# A nanobody against a GIY-YIG domain protein, mutation by mutation

The target is a GIY-YIG domain-containing protein from Puniceicoccaceae bacterium.

Target sequence: MSSYSQSGTWSVYIIRCADSTLYTGISTNVTRRFEEHTSSSPRSAKYLRGRTPLELIYAKEIGTQSEATIEERRIKALTKAQKLNLVAELS

Starting nanobody, numbered sequentially along the chain: EVQLVESGGGLVQAGGSLRLSCAASGRTSGPNSMGWFRQAPGKERTFVARIFSISGGTYYADSVKGRFTISRDNAKNTVYLQMNSLKPEDTAIYYCAAWDIYLNPGKPSYWGQGTQVTVSS

All structures and binding changes here come from a model's prediction for each variant, not from measurement.

## Step 1: p.Phe52Arg + p.Trp99Phe + p.Lys107His

The nanobody mutations p.Phe52Arg + p.Trp99Phe + p.Lys107His are predicted to weaken binding severely, so the starting design remains the reference on which mutations are tried. In that design, Phe52 of CDR2 rests against target Glu55 and Ile57. In CDR3, Trp99 covers target Leu90, while Lys107 only grazes target Ser91.

The variant cannot be placed reliably on the target. Putting a charge against a hydrophobic isoleucine is a plausible cause, but the mutations cannot be judged separately.

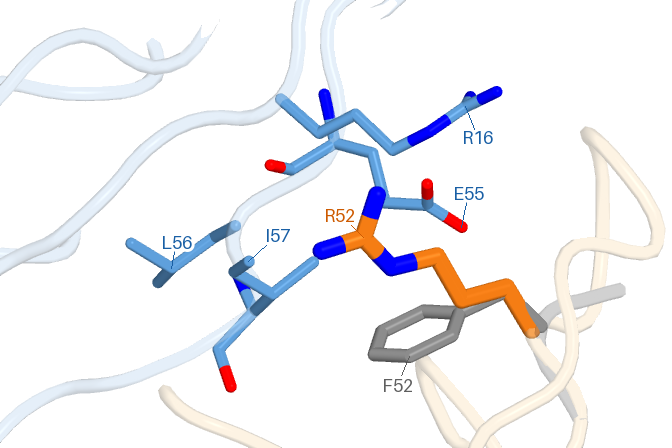
The p.Phe52Arg change overlaid on the earlier pose, with the old side chain gray, the new one orange, and target Arg16, Glu55, Leu56 and Ile57 blue. Each close-up shows one of several predicted models, with close polar atoms joined by dashes; the text goes by what most predictions agree on, which may be fewer bonds.

## Step 2: p.Pro105Thr

The calculation disfavors p.Pro105Thr, and the reference stays. Pro105 in CDR3 lies against target Val30 and Ala59, whereas threonine only brushes Ala59. The nanobody shifts, gaining CDR2 contacts with target Pro53, Glu55 and Val87. However, its Tyr59 leaves target Ile57, and its Tyr102 loses a hydrogen bond to target Glu35. Threonine's hydroxyl may be a poor match for the nonpolar patch that proline covers.

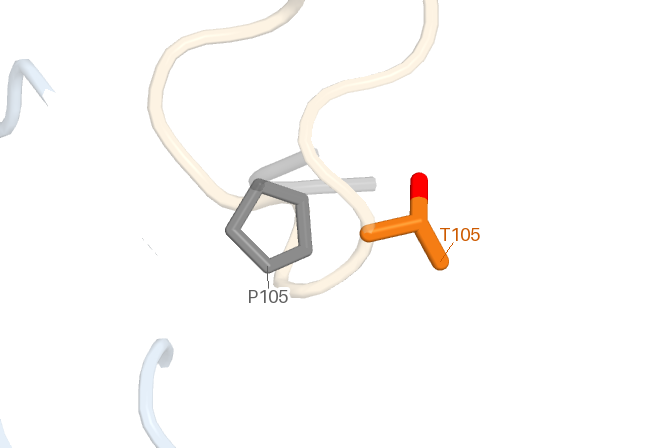
The p.Pro105Thr site, with the old nanobody overlaid on the new pose.

## Step 3: p.Phe52Met

With p.Phe52Met, predicted binding is essentially unchanged, and the mutation is not kept. Methionine contacts target Glu55 and Ile57 just as phenylalanine does. This suggests that a flexible hydrophobic side chain of similar size can stand in for the aromatic ring.

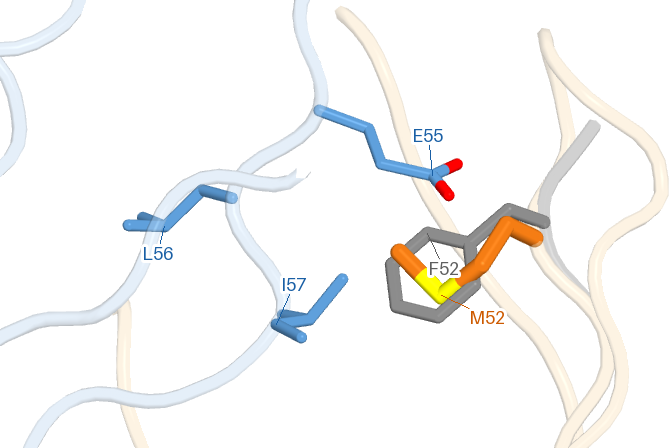
The p.Phe52Met change beside target Glu55, Leu56 and Ile57.

## Step 4: p.Phe52Gly + p.Tyr102Arg + p.Gly106Asn

Together, p.Phe52Gly + p.Tyr102Arg + p.Gly106Asn are predicted to destabilize the complex greatly and are dropped. No dependable pose emerges, so only the old contacts offer clues. Glycine removes the side chain that covers target Ile57, and arginine replaces a tyrosine that lies along target helix residues Thr31 and Glu35. Nanobody Gly106 has little contact to lose. Either of the first two changes could be costly, though neither is isolated.

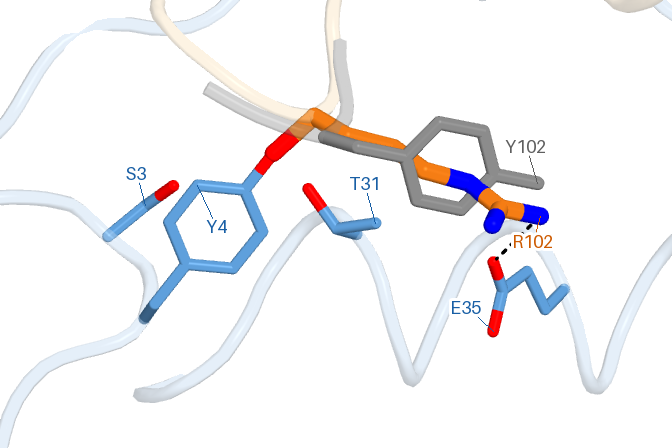
The p.Tyr102Arg change with target Ser3, Tyr4, Thr31 and Glu35.

## Step 5: p.Arg50Tyr

On its own, p.Arg50Tyr is computed to be highly unfavorable, so the reference keeps Arg50. This CDR2 residue only skims target Leu56, Ile57 and Leu90, yet replacing it leaves the binding mode uncertain. Such light contacts do not explain the loss. A rigid ring may not fit where the flexible arginine does.

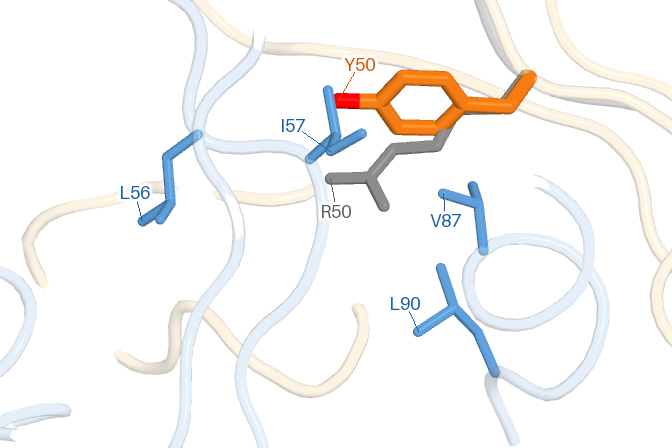
The p.Arg50Tyr change overlaid on the earlier pose, with target Leu56, Ile57, Val87 and Leu90.

## Step 6: p.Pro105Ala

The mutation p.Pro105Ala is computed to be about neutral and is not carried forward. Alanine keeps contact with target Val30 but gives up Ala59. Nanobody Ile54 gains packing on target Pro53 and Glu55, plus a backbone hydrogen bond to the latter.

Nanobody Tyr59 and Tyr102 lose the same contacts as in step 2, so those losses alone are unlikely to explain threonine's penalty. Keeping a nonpolar contact at position 105 may matter more.

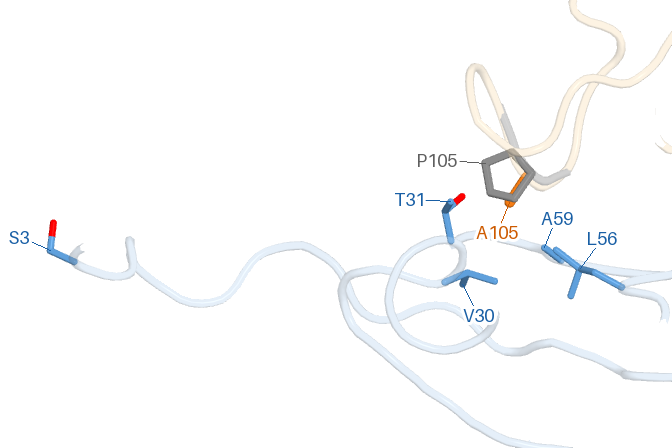
The p.Pro105Ala change among target Val30, Thr31, Leu56 and Ala59.

## Step 7: p.Gly57Leu + p.Leu103Arg

The pair p.Gly57Leu + p.Leu103Arg is predicted to strengthen binding and becomes the reference. Where Gly57 in CDR2 hardly reaches target Glu55, leucine settles against target Arg16 and Ile57. Nanobody position 103 has no persistent contact before or after, which makes the added leucine packing the likelier contributor, although it is not tested alone.

The pose also moves. Nanobody Asn32 now hydrogen-bonds to the backbone of target Leu56, the nanobody backbone at Ser53 bonds to target Glu55, and its Phe52 reaches target Val87. In exchange, its Phe47 and Tyr59 leave target Ala88 and Ile57, respectively, and its Tyr102 loses the bond to target Glu35.

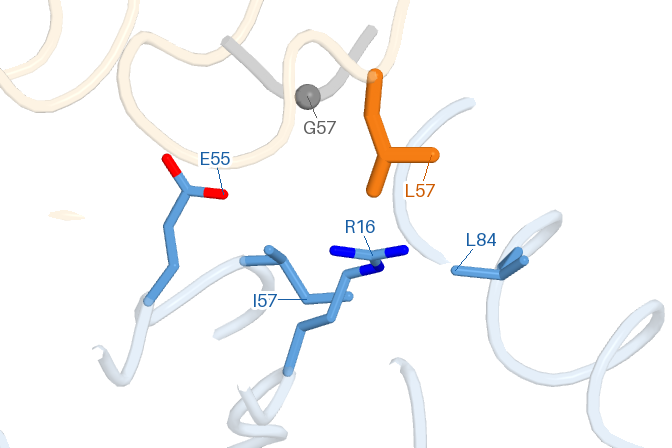
The p.Gly57Leu change with target Arg16, Glu55, Ile57 and Leu84.

## Step 8: p.Asn32Gln + p.Ser55Arg + p.Ile101Leu

The calculation strongly disfavors p.Asn32Gln + p.Ser55Arg + p.Ile101Leu, leaving the reference unchanged. The longer glutamine loses the hydrogen bond to the backbone of target Leu56. Nanobody Ser55 bonds to target Glu55, whereas arginine gives up that bonding and brings its positive charge near target Arg16, which probably repels it. Leucine at 101 loses the backbone bond to target Thr31 and the packing on Phe34, lying along target Leu56, Ile57 and Tyr58 instead. Any of these changes could contribute.

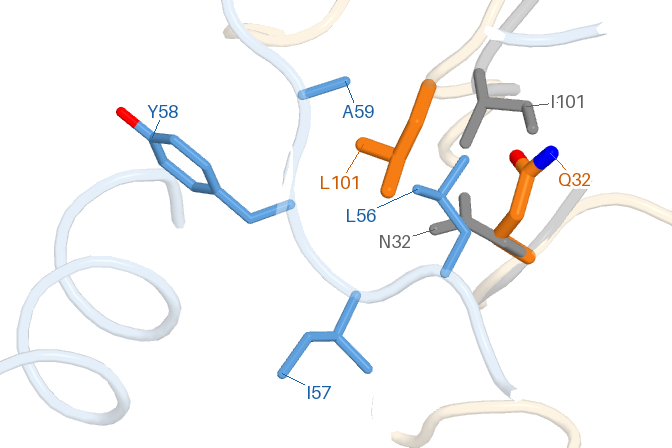
The p.Ile101Leu + p.Asn32Gln changes near target Leu56, Ile57, Tyr58 and Ala59, with the old nanobody overlaid on the new pose.

## Step 9: p.Phe52Ala + p.Asn104Arg

Combining p.Phe52Ala + p.Asn104Arg is predicted to weaken binding sharply, and neither is kept. The model finds no convincing placement. Alanine is probably too short to replace a ring that spans target Glu55, Ile57 and Val87. Nanobody Asn104 has no lasting target contact, so suspicion falls mainly on position 52.

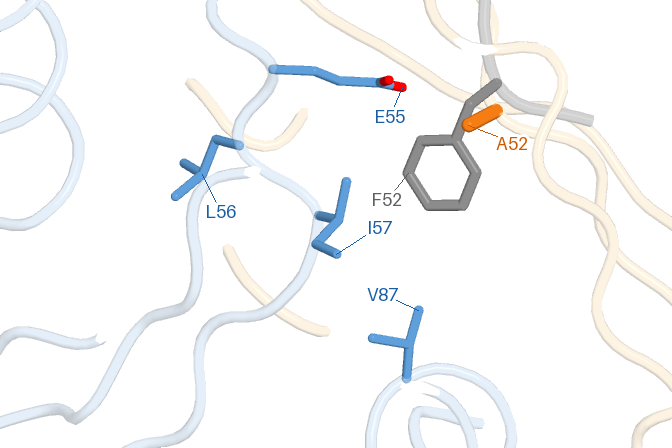
The p.Phe52Ala change beside target Glu55, Leu56, Ile57 and Val87.

## Step 10: p.Ser29Phe + p.Pro105Ile + p.Gly106Tyr

The set p.Ser29Phe + p.Pro105Ile + p.Gly106Tyr is predicted to stabilize the complex, and all three enter the reference. Isoleucine keeps proline's contact with target Ala59 and also reaches Val30. Tyrosine replaces a glycine that scarcely meets the target, lying across target Ala59, Lys60 and Glu61 and hydrogen-bonding to Ser11. Position 29 in CDR1 makes no steady contact in either form. Broader CDR3 coverage of the target strand probably accounts for the gain, but each mutation's share is unknown.

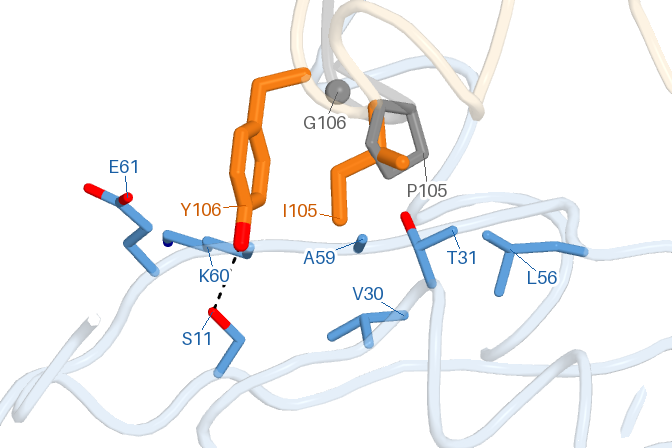
The p.Gly106Tyr + p.Pro105Ile changes with target Ser11, Val30, Ala59, Lys60 and Glu61.

## Step 11: p.Phe52Gly + p.Tyr106Asn

Introducing p.Phe52Gly + p.Tyr106Asn is computed to be very unfavorable, and the reference stands. Two rings disappear at once: one against target Glu55, Ile57 and Val87, the other across target Ala59 to Glu61. Losing packing in both CDR2 and CDR3 may be why the variant has no trustworthy pose.

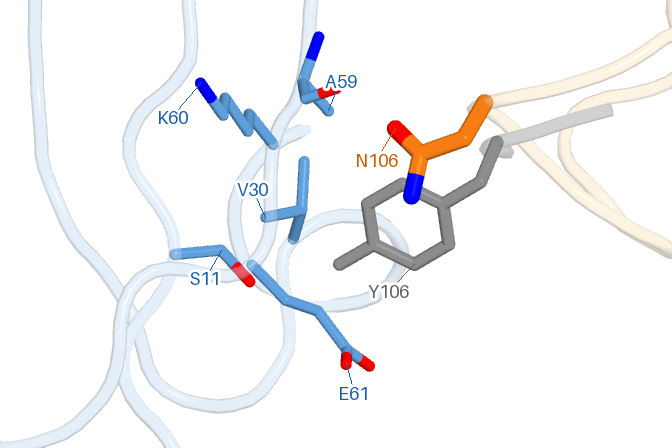
The p.Tyr106Asn change with target Ser11, Val30, Ala59, Lys60 and Glu61.

## Step 12: p.Ser55Ala + p.Tyr102His

The mutations p.Ser55Ala + p.Tyr102His are predicted to weaken binding greatly and are discarded. Alanine preserves the contact with target Arg16 and the backbone hydrogen bond to target Glu55, but lacks the hydroxyl for serine's side-chain bond to that glutamate. Histidine stays against target Thr31 and trades packing on Glu35 for a hydrogen bond.

These changes look modest for so large a penalty. The serine hydroxyl, the larger tyrosine ring, or both may be worth more than the new bond.

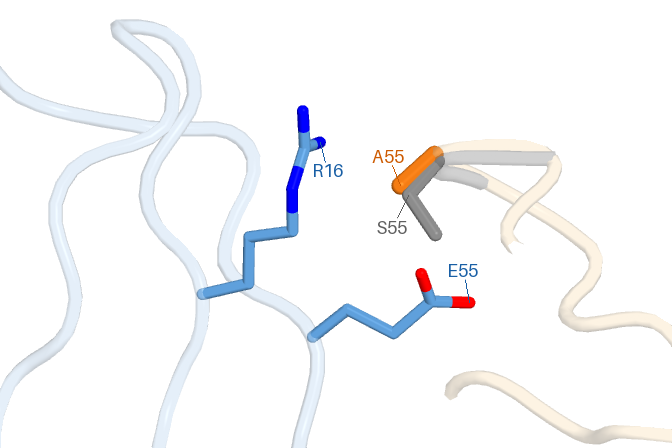
The p.Ser55Ala change beside target Arg16 and Glu55.

## Step 13: p.Tyr106Arg

The calculation favors p.Tyr106Arg, which joins the reference. Arginine gives up tyrosine's contacts with target Ser11 and Glu61, but hydrogen-bonds to the backbone of target Ala59 and lies against Lys60 and Leu90. Its combination of a long aliphatic stem and a hydrogen-donating tip appears to suit this site, even beside a lysine.

Nanobody Ile105 moves from target Val30 to Tyr58. Meanwhile, nanobody Leu57 leaves target Ile57, and nanobody Ile101 loses its backbone bond to target Thr31. The gain belongs to this single mutation, although its effects spread across the interface.

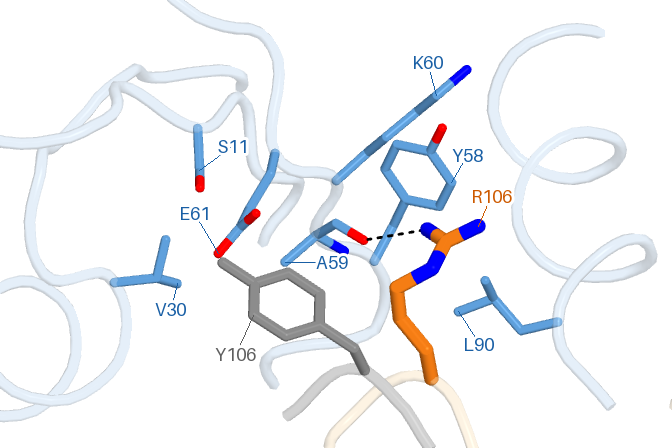
The p.Tyr106Arg change among target Ser11, Tyr58, Ala59, Lys60, Glu61 and Leu90.

## Step 14: p.Gly30Ser + p.Phe52Gly

Pairing p.Gly30Ser + p.Phe52Gly is predicted to destabilize the complex severely, so the reference is retained. The binding mode is again unresolved. Because nanobody Gly30 makes no steady contact, the simplest reading is that glycine at 52 leaves a gap over target Ile57 and Val87, for which the revised CDR3 cannot compensate.

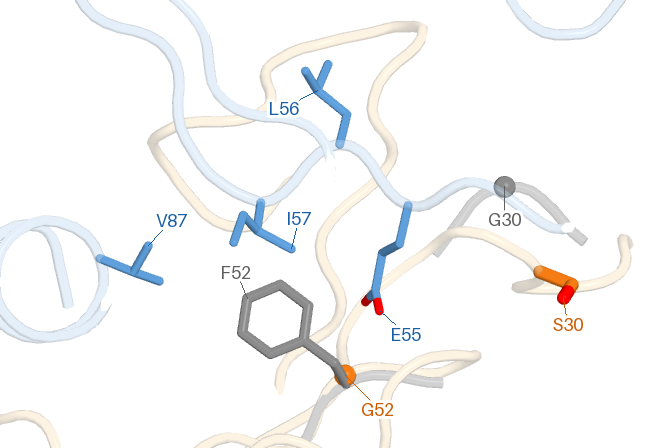
The p.Phe52Gly + p.Gly30Ser changes with target Glu55, Leu56, Ile57 and Val87.

## Step 15: p.Phe52Asp + p.Pro108Leu

The pair p.Phe52Asp + p.Pro108Leu is heavily disfavored by the calculation and is set aside. The variant cannot be positioned with confidence. In the reference pose, aspartate would put a negative charge beside target Glu55 and against the nonpolar Ile57 and Val87, a likely mismatch on both counts. Nanobody Pro108 has no stable target contact, though replacing it could alter the loop's shape.

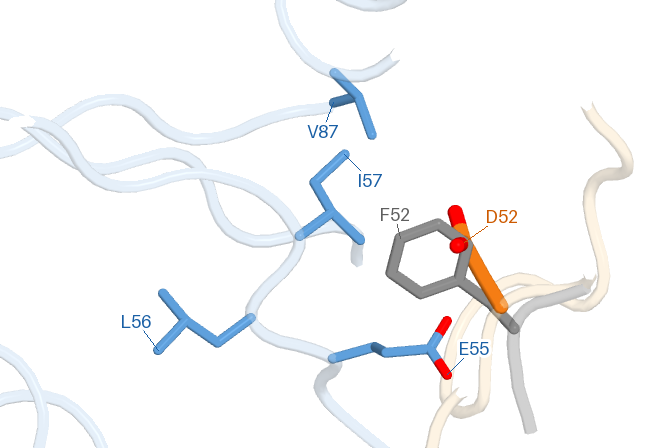
The p.Phe52Asp change overlaid on the earlier pose, with target Glu55, Leu56, Ile57 and Val87.

## Step 16: p.Tyr59Arg + p.Ile101Lys

Making p.Tyr59Arg + p.Ile101Lys is predicted to weaken binding, and the reference holds. Arginine retains tyrosine's hydrogen bond to the backbone of target Leu84 and its contacts with Val87 and Ala88, but no longer packs against Leu84. Lysine abandons isoleucine's seat on target Phe34 and Leu56, merely brushing Thr31 and Phe34, and nanobody Tyr102 comes off target Thr31. Nanobody Leu57 and Ile105 gain contact with target Ile57, apparently too little to offset the lost hydrophobic packing.

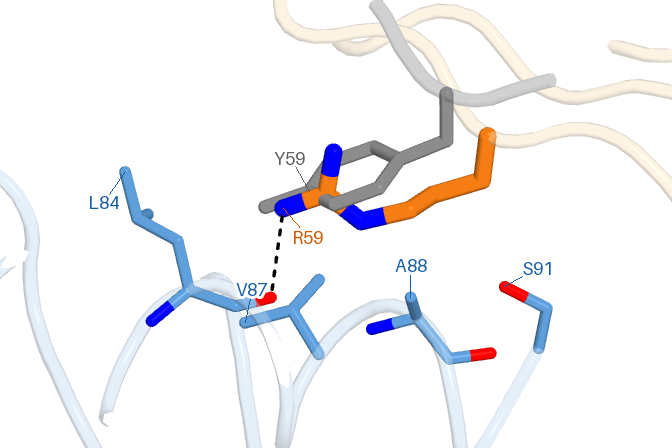
The p.Tyr59Arg change with target Leu84, Val87, Ala88 and Ser91.

## Step 17: p.Arg106Phe + p.Lys107Arg

The combination p.Arg106Phe + p.Lys107Arg is computed to be unfavorable and is not adopted. Phenylalanine lies across target Ala59, Lys60 and Glu61, much as tyrosine does, and the neighboring contact changes of step 13 reverse. The bond to the backbone of target Ala59 and the contact with Leu90 are lost. Nanobody position 107 has no persistent contact either way, so losing Arg106 is the likelier cause.

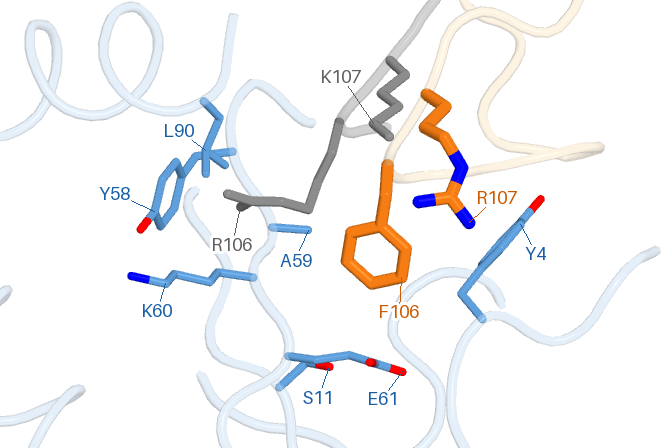
The p.Arg106Phe + p.Lys107Arg changes with target Tyr58, Ala59, Lys60, Glu61 and Leu90.

## The final design and what the target wants

The best design is the reference from step 13, which differs from the start by p.Ser29Phe + p.Gly57Leu + p.Leu103Arg + p.Pro105Ile + p.Gly106Arg. Its interface is modeled with confidence, and its predicted binding is much stronger than that of the starting nanobody.

Final sequence: EVQLVESGGGLVQAGGSLRLSCAASGRTFGPNSMGWFRQAPGKERTFVARIFSISGLTYYADSVKGRFTISRDNAKNTVYLQMNSLKPEDTAIYYCAAWDIYRNIRKPSYWGQGTQVTVSS

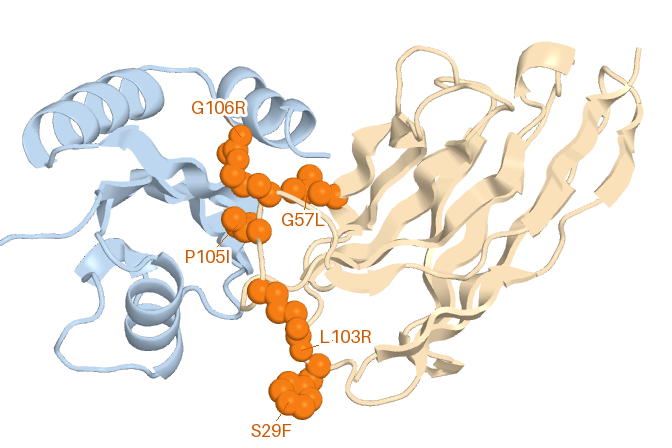
The whole final complex, with the target pale blue, the nanobody pale orange and the side chains that differ from the start as orange spheres.

The predictions favor a binder that covers the target strand from Glu55 to Lys60 and reaches the helices on either side. In CDR2, they favor a large hydrophobic residue at 52, either phenylalanine or, in the starting background, methionine. Nanobody Leu57 adds packing on target Arg16 and Leu84, and its Tyr59 covers the target helix at Leu84, Val87 and Ala88. The nanobody backbone from 53 to 55 and its Ser55 hydroxyl hydrogen-bond to target Glu55, while Asn32 in CDR1 bonds to the backbone of target Leu56.

In CDR3, the favored arrangement has Ile101 on target Phe34 and Leu56, Tyr102 along target Thr31 and Glu35, and a nonpolar residue at 105. Arginine at 106, bonding to the target backbone, is the only improvement shown by a single mutation. Nanobody Phe29 and Arg103 may simply be passengers.

The predictions argue against tyrosine at nanobody position 50 and threonine at 105. From combined mutations, and so less certainly, they also disfavor tiny or charged residues at 52, arginine or alanine at 55, lysine at 101, and replacement of Tyr102.